User: What is the target, and where does the binder sit on it?

Model: It is a histone acetyltransferase Rv0428c-like SH3 domain-containing protein from Actinomycetes, possibly just one domain of it. The site spans several strands and nearby loops, mixing arginines and lysines with hydrophobic patches.

User: Here is the target sequence: MSFLDDIEIGTRIVARYRVTGPLPLTDAVGNLLSRDRERISVETKRGVVTIGRADIVAAKEVPAPPRRRPQ

And here is the starting minibinder, 91 residues long: SIEEELDDVFAMVEAWDLKDGDTITMDLLVPKYGIVTLTIVVKNGIATITLFLPDGTIHTVPVRLDKKDPEKNKRILKDTITALMYKYLPQ

What kind of evidence is there?

Model: Every structure and binding effect here is predicted by computer, not measured.

User: In the binder, E4 grazes target K45 and R68, A11 rests on target V62, and T25 bonds to the backbone of target T26 and D27. What does E4W/A11E/T25L do?

Model: It is predicted to destabilize the complex severely. No reliable pose emerges, so the new contacts are unknown. Putting a charge against a valine may be costly, but these swaps cannot be judged separately.

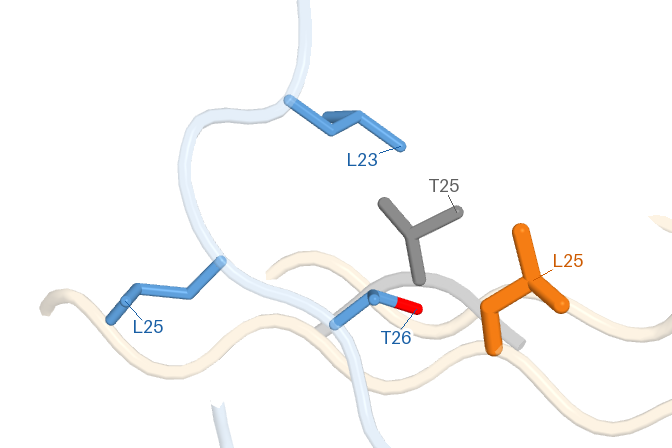
Binder swap T25L near target L23, L25 and T26, with the old side chain gray, the new one orange and target residues blue. Dashes in these pictures mark polar contacts in a single prediction; a bond that most other predictions lack is treated as absent in the text.

User: On the binder's first helix, E3 forms a salt bridge with target R68, as D8 does with target R12 and K45. On its first strand, L29 touches target R46. How does E3D/D8N/L29K fare?

Model: The modelled interface deteriorates sharply, and the binder has no dependable placement. Removing an acid and adding a lysine probably suits this positively charged surface poorly.

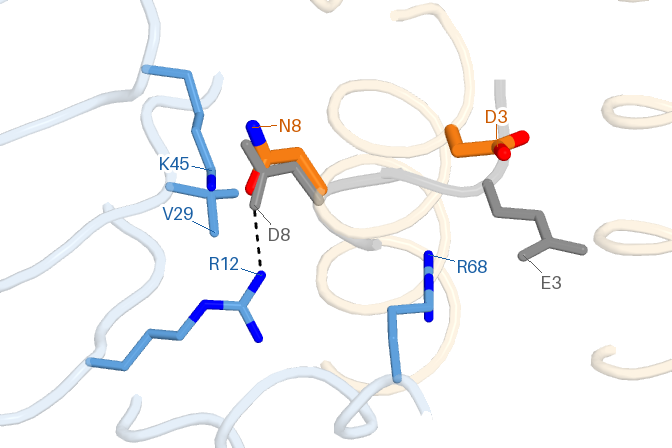
Binder swaps D8N and E3D with target R12, V29, K45 and R68.

User: Binder loop residue W16 lies against target V14, R16, A58, A59 and K60 and hydrogen-bonds to target D27. What about W16P/T25S, which also changes the strand-pairing threonine?

Model: A large destabilization is predicted, with no convincing pose. Proline offers neither tryptophan's broad ring nor its hydrogen-bond donor, which makes it the likelier cause.

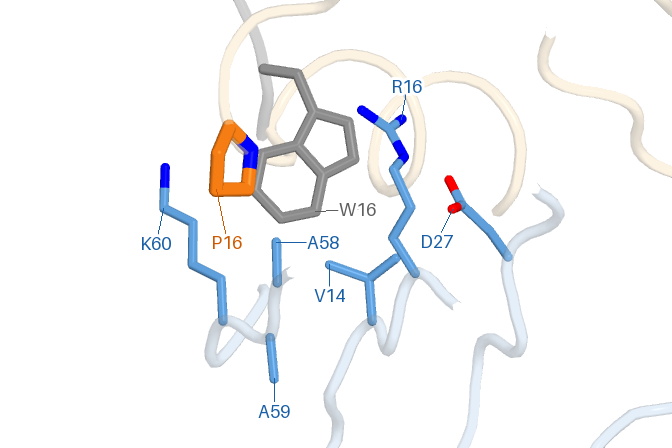
Binder swap W16P among target V14, R16, D27 and K60.

User: And A15D/M26N? Binder A15 makes a backbone hydrogen bond with target K60, while binder M26 covers target V29.

Model: The modelled interface deteriorates greatly, leaving no trustworthy contacts to inspect. Both swaps make nonpolar side chains polar, so lost hydrophobic contact is a plausible reason.

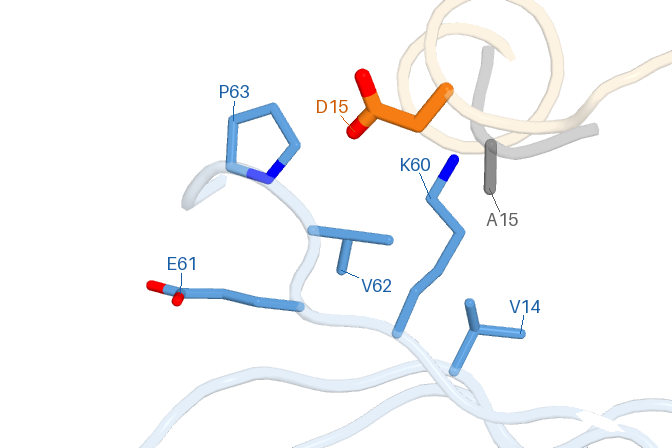
Binder swap A15D beside target V14, K60 and V62.

User: Binder D7 has a backbone hydrogen bond with target R12, touches target P65 and pairs with target R68. Binder D27 meets target R46. What happens with D7A/D27E?

Model: This mutant is predicted to destabilize the complex. Binder E27 keeps the R46 contacts and A7 keeps the R12 bond, but A7 reaches neither P65 nor R68. Those losses probably contribute.

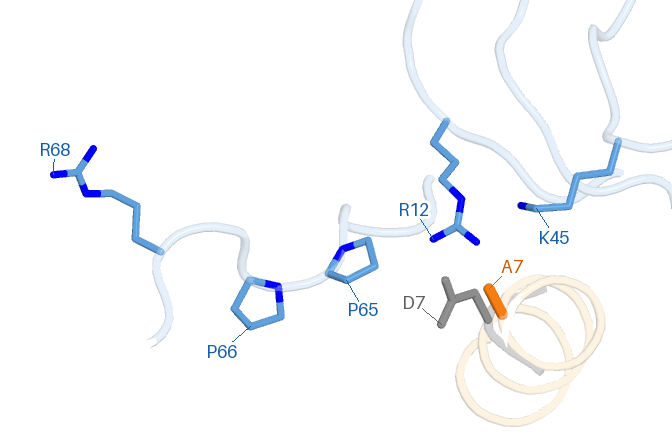
Binder swap D7A with target R12, P65 and R68.

User: On the binder's first strand, T23 leans on target L23, and L29 on target R46. What does T23A/L29S do?

Model: The modelled interface improves greatly, and this mutant replaces the start as the current lead. Binder A23 only brushes the target, and S29 still meets R46. Meanwhile, binder T25 gains backbone pairing with target L25, and binder V41 reaches target L23. The swaps may let the strands settle together more closely, though neither can take the credit alone.

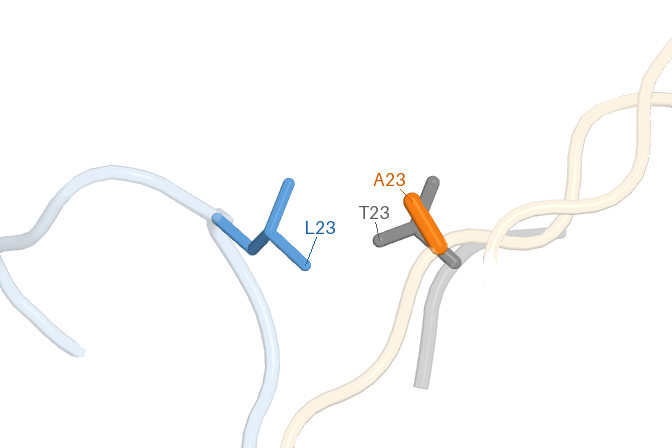
Binder swap T23A next to target L23.

User: From that lead, what about D8P/L18R/A23E? Binder D8 bridges target R12 and K45, L18 skims target R16, and A23 sits by target P24.

Model: It is predicted to destabilize the complex heavily, and no clear pose remains. Proline removes the acid and can distort a helix, which may explain it, although the new charges could also matter.

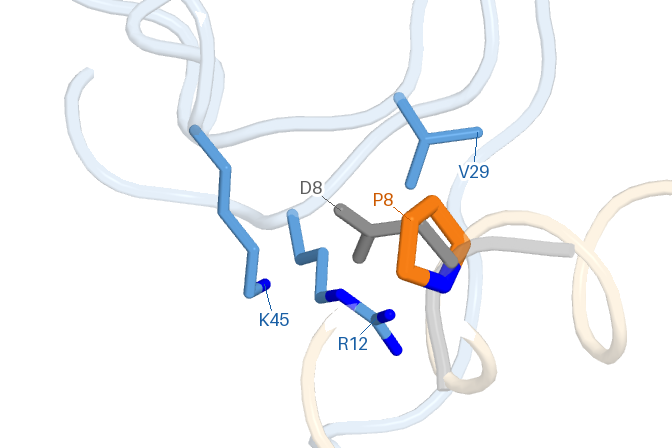
Binder swap D8P, laid onto the earlier design's pose, with target R12, V29 and K45.

User: How about D7N/A23W, changing the binder's acid at target R68 and its alanine near target P24?

Model: The modelled interface deteriorates steeply, with the binder's position uncertain. Asparagine cannot form a salt bridge, and tryptophan might crowd the paired strands.

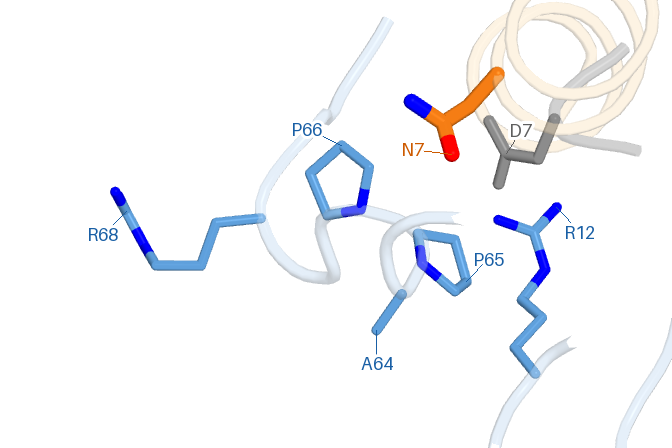
Binder swap D7N near target R12, P65 and R68.

User: In the binder's loop, W16 covers the patch around target V14 and bonds to target D27, while L18 hardly reaches target R16. What follows from W16E/L18Y?

Model: Strong destabilization is predicted, without a reliable pose. Glutamate gives up the aromatic surface and would bring negative charge toward target D27. Together with the W16P mutant, this suggests that tryptophan is an anchor.

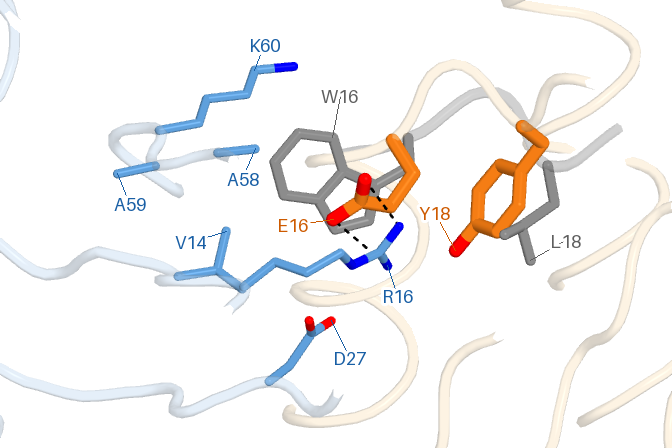
Binder swaps W16E and L18Y with target V14, R16, D27 and K60.

User: What about D7Y/T39I? Binder D7 contacts target R12, P65 and R68, and T39, on the binder's second strand, touches target L23.

Model: Here the modelled interface deteriorates badly. Binder Y7 lies on target P65 and P66 but lacks the R12 and R68 bonds, while binder I39 and V41 lose touch with target L23. Contact with the prolines apparently cannot repay those losses.

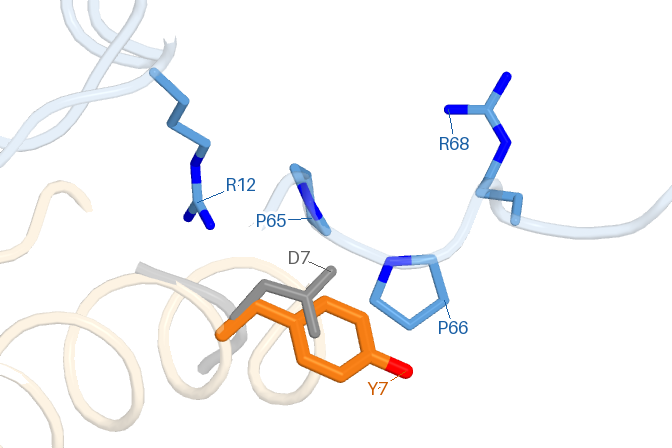
Binder swap D7Y beside target R12, P65, P66 and R68.

User: Binder T25 pairs backbone to backbone with target L25 and D27, and binder T39 rests on target L23. How does T25S/T39S fare?

Model: It is predicted to stabilize the complex and becomes the current lead, with T23A/L29S retained. Binder S25 keeps the pairing and adds a hydrogen bond to target T26, while S39 only grazes L23. Binder A23 and I24 now settle on target P24 and L25, respectively. Shedding the methyl groups may allow a closer fit. This also points to proline as the problem in W16P/T25S.

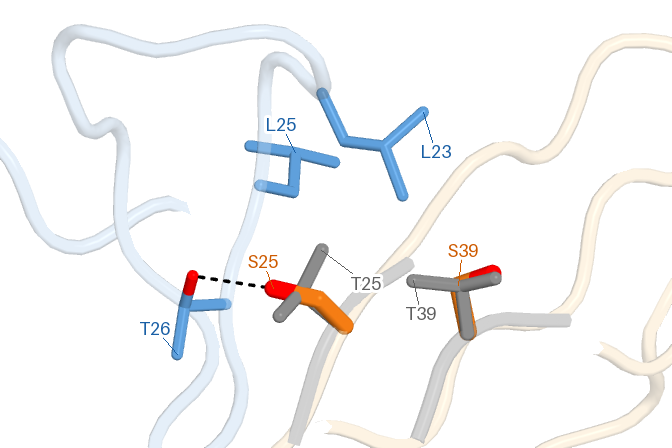
Binder swaps T25S and T39S with target L23, L25 and T26.

User: In this lead, binder E4 touches target K45, M26 covers target V29, and S29 meets target R46. What does E4Q/M26R/S29D do?

Model: The modelled interface deteriorates sharply. Binder Q4 and D29 keep their partners, but R26 leaves V29 and bonds to the backbone of target D27. Binder S25 loses its bonds to target T26 and D27, so the arginine may be disrupting the strand pairing.

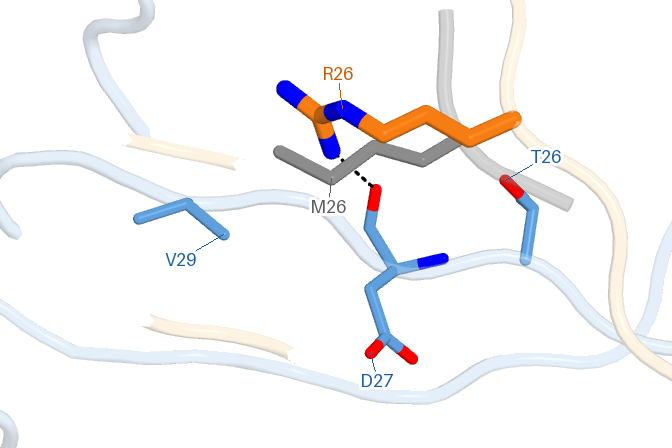
Binder swap M26R near target T26, D27 and V29.

User: And E3Y/A23M? Binder E3 now scarcely reaches target R68, and A23 rests on target P24.

Model: Predicted stability is essentially unchanged, so the current lead stays. Binder Y3 lies against R68 with a backbone hydrogen bond, and M23 keeps the P24 contact. Both positions seem to allow some variety, unless the effects cancel.

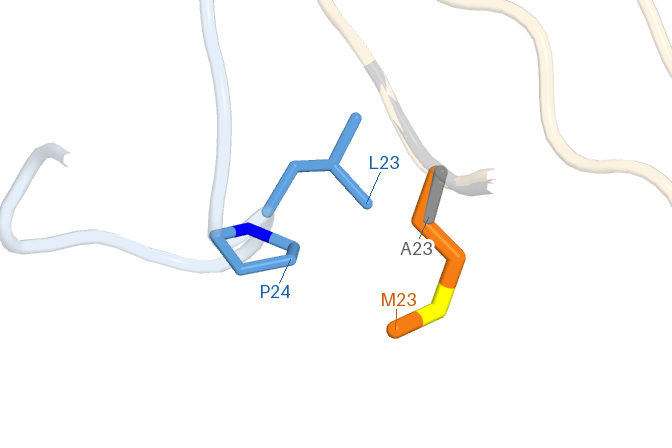
Binder swap A23M beside target L23 and P24.

User: Beyond A23 on the binder strand, I24 contacts target R16 and L25, and S25 bonds to target L25, T26 and D27. What about A23L/I24E/S25Q?

Model: This is predicted to destabilize the complex greatly. Binder L23 touches target L23 and P24. Binder E24 gains a salt bridge to R16 but sits near the target's acidic D27, and both E24 and Q25 lose target L25. Charge repulsion and reduced pairing probably outweigh the gains.

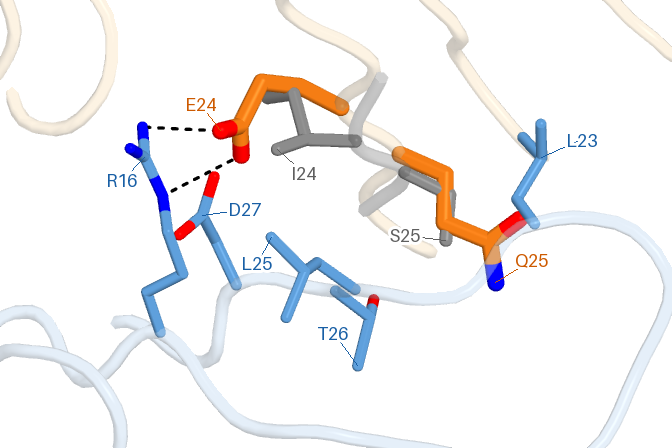
Binder swaps S25Q and I24E with target R16, L25, T26 and D27.

User: What does E3D/D8L/A23L do? Binder E3 skims target R68, D8 bridges target R12 and K45, and A23 touches target P24.

Model: The modelled interface deteriorates severely, and no credible pose appears. Leucine's inability to form salt bridges is a likely factor.

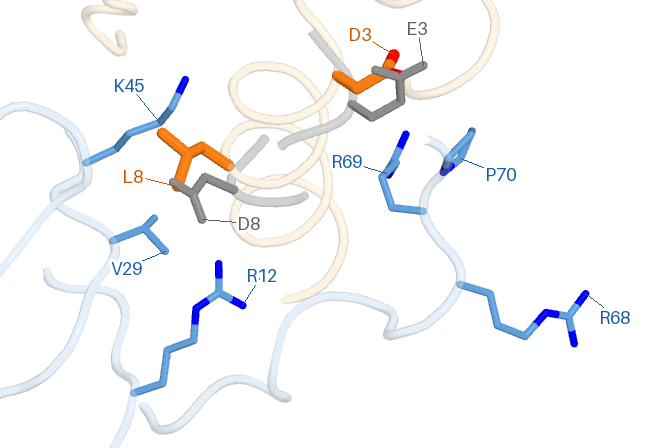
Binder swaps D8L and E3D near target R12, V29, K45 and R68.

User: Suppose the mutant is E4D/D8L/A23L, changing the binder glutamate that lies on target K45 instead?

Model: A large destabilization is again predicted, this time with a pose to examine. Binder L8 touches target V29 but makes no salt bridges, L23 stays on target P24, and D7 loses its bond to target R12. Binder D4 does pair with K45, but this nearby acid seems unable to stand in for D8.

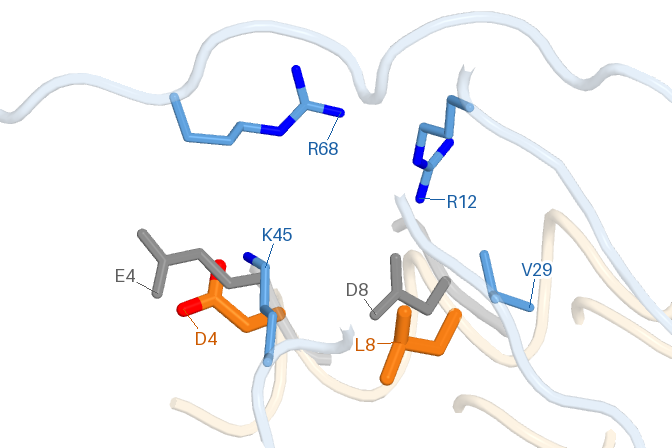
Binder swaps D8L and E4D with target R12, V29, K45 and R68.

User: Binder D8 also lies against target V29, with A11 on target V62 and A23 on target P24. How does D8F/A11I/A23L fare?

Model: It is predicted to destabilize the complex drastically, leaving the pose unresolved. Losing the aspartate may again be responsible, and extra bulk could hold the helix away from the target.

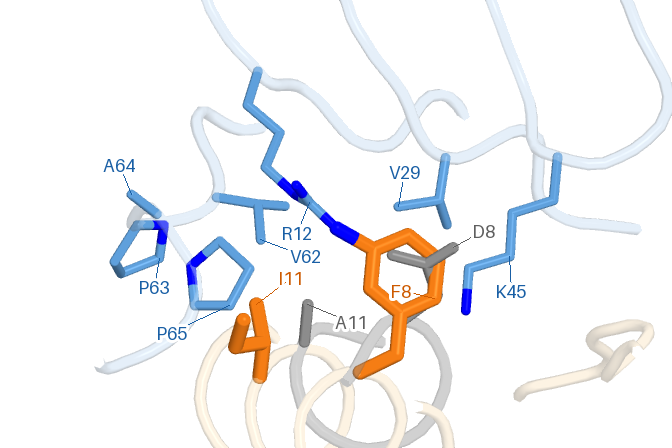
Binder swaps D8F and A11I among target R12, V29, K45 and V62.

User: What about D7Q/A11D? Binder D7 engages target R12, P65 and R68, while A11 sits on target V62.

Model: The modelled interface deteriorates greatly. Binder D11 keeps V62 and gains a salt bridge to R12, but Q7 makes no lasting contact, and binder E4 leaves target K45. The acid's location on the helix appears to matter, since net charge is unchanged.

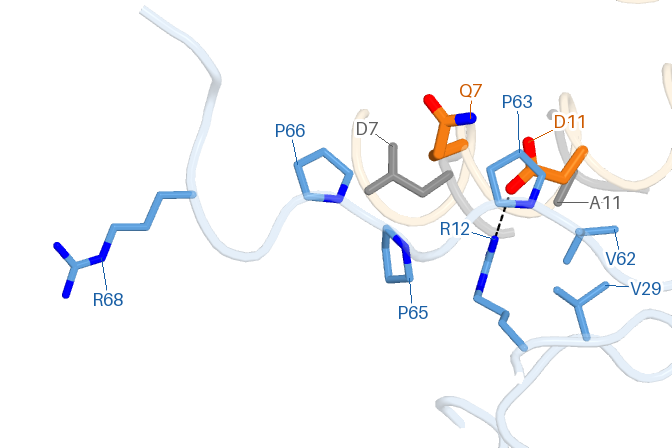
Binder swaps A11D and D7Q with target R12, V62, P65 and R68.

User: Binder E4 rests on target K45, L18 has no consistent partner, and binder D27 lies against target R46. What does E4H/L18F/D27A do?

Model: The modelled interface improves, making this the current lead. Binder H4 keeps the K45 contact, F18 brushes target R16, and A27 stays against R46 while adding a backbone hydrogen bond. That bond may help, but the contacts change too little to explain the gain clearly or single out a swap.

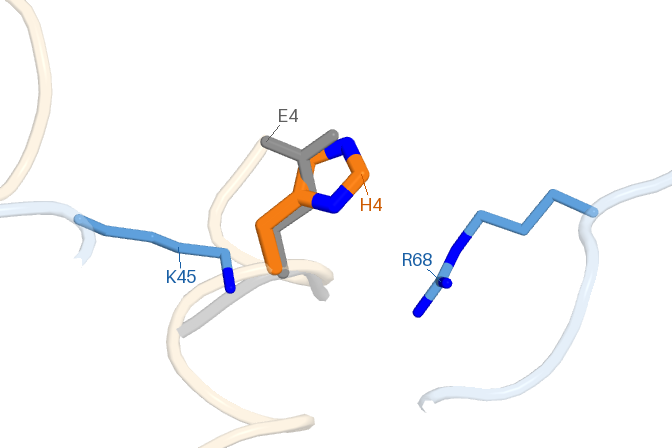
Binder swap E4H near target K45 and R68.

User: Which design comes out best overall?

Model: That mutant, which carries E4H/L18F/T23A/T25S/D27A/L29S/T39S relative to the start. Together these swaps are predicted to stabilize the complex greatly.

Its sequence is: SIEHELDDVFAMVEAWDFKDGDAISMALSVPKYGIVTLSIVVKNGIATITLFLPDGTIHTVPVRLDKKDPEKNKRILKDTITALMYKYLPQ

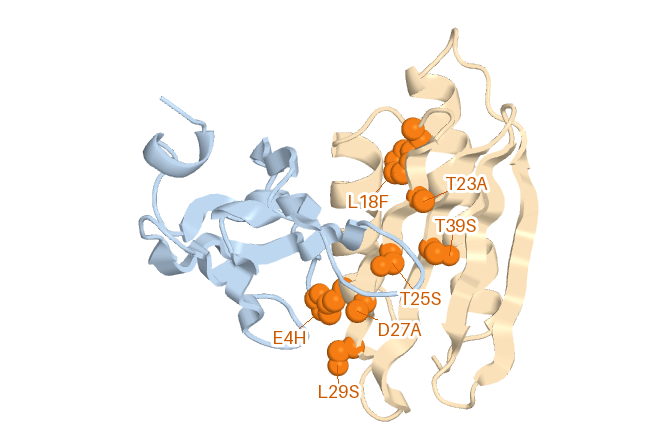
The whole final complex, with the target pale blue, the binder pale orange and side chains that differ from the start as orange spheres.

User: So what does this target want from a binder?

Model: The predictions favor a helix with precisely placed acids: binder D7 facing target R68, and D8 between target R12 and K45. They also favor a small A11 on target V62, an alanine at binder position 15 by target K60, and the broad ring of binder W16 over the patch around target V14. Since swaps always come in groups, each preference is an inference.

On the binder's first strand, the models favor backbone pairing with target L25 and D27, with binder S25 also bonding to target T26 and hydrophobic I24 and M26 on either side. Alanine or serine suits binder positions 23, 27, 29 and 39, although methionine seems tolerated at 23.

The predictions argue against replacing binder D7, D8 or W16, adding bulk or charge at position 11, and putting polar or charged side chains at 24 or 26. Even on this basic surface, a new salt bridge is not expected to make up for losing a well-placed acid or loosening the strand pairing.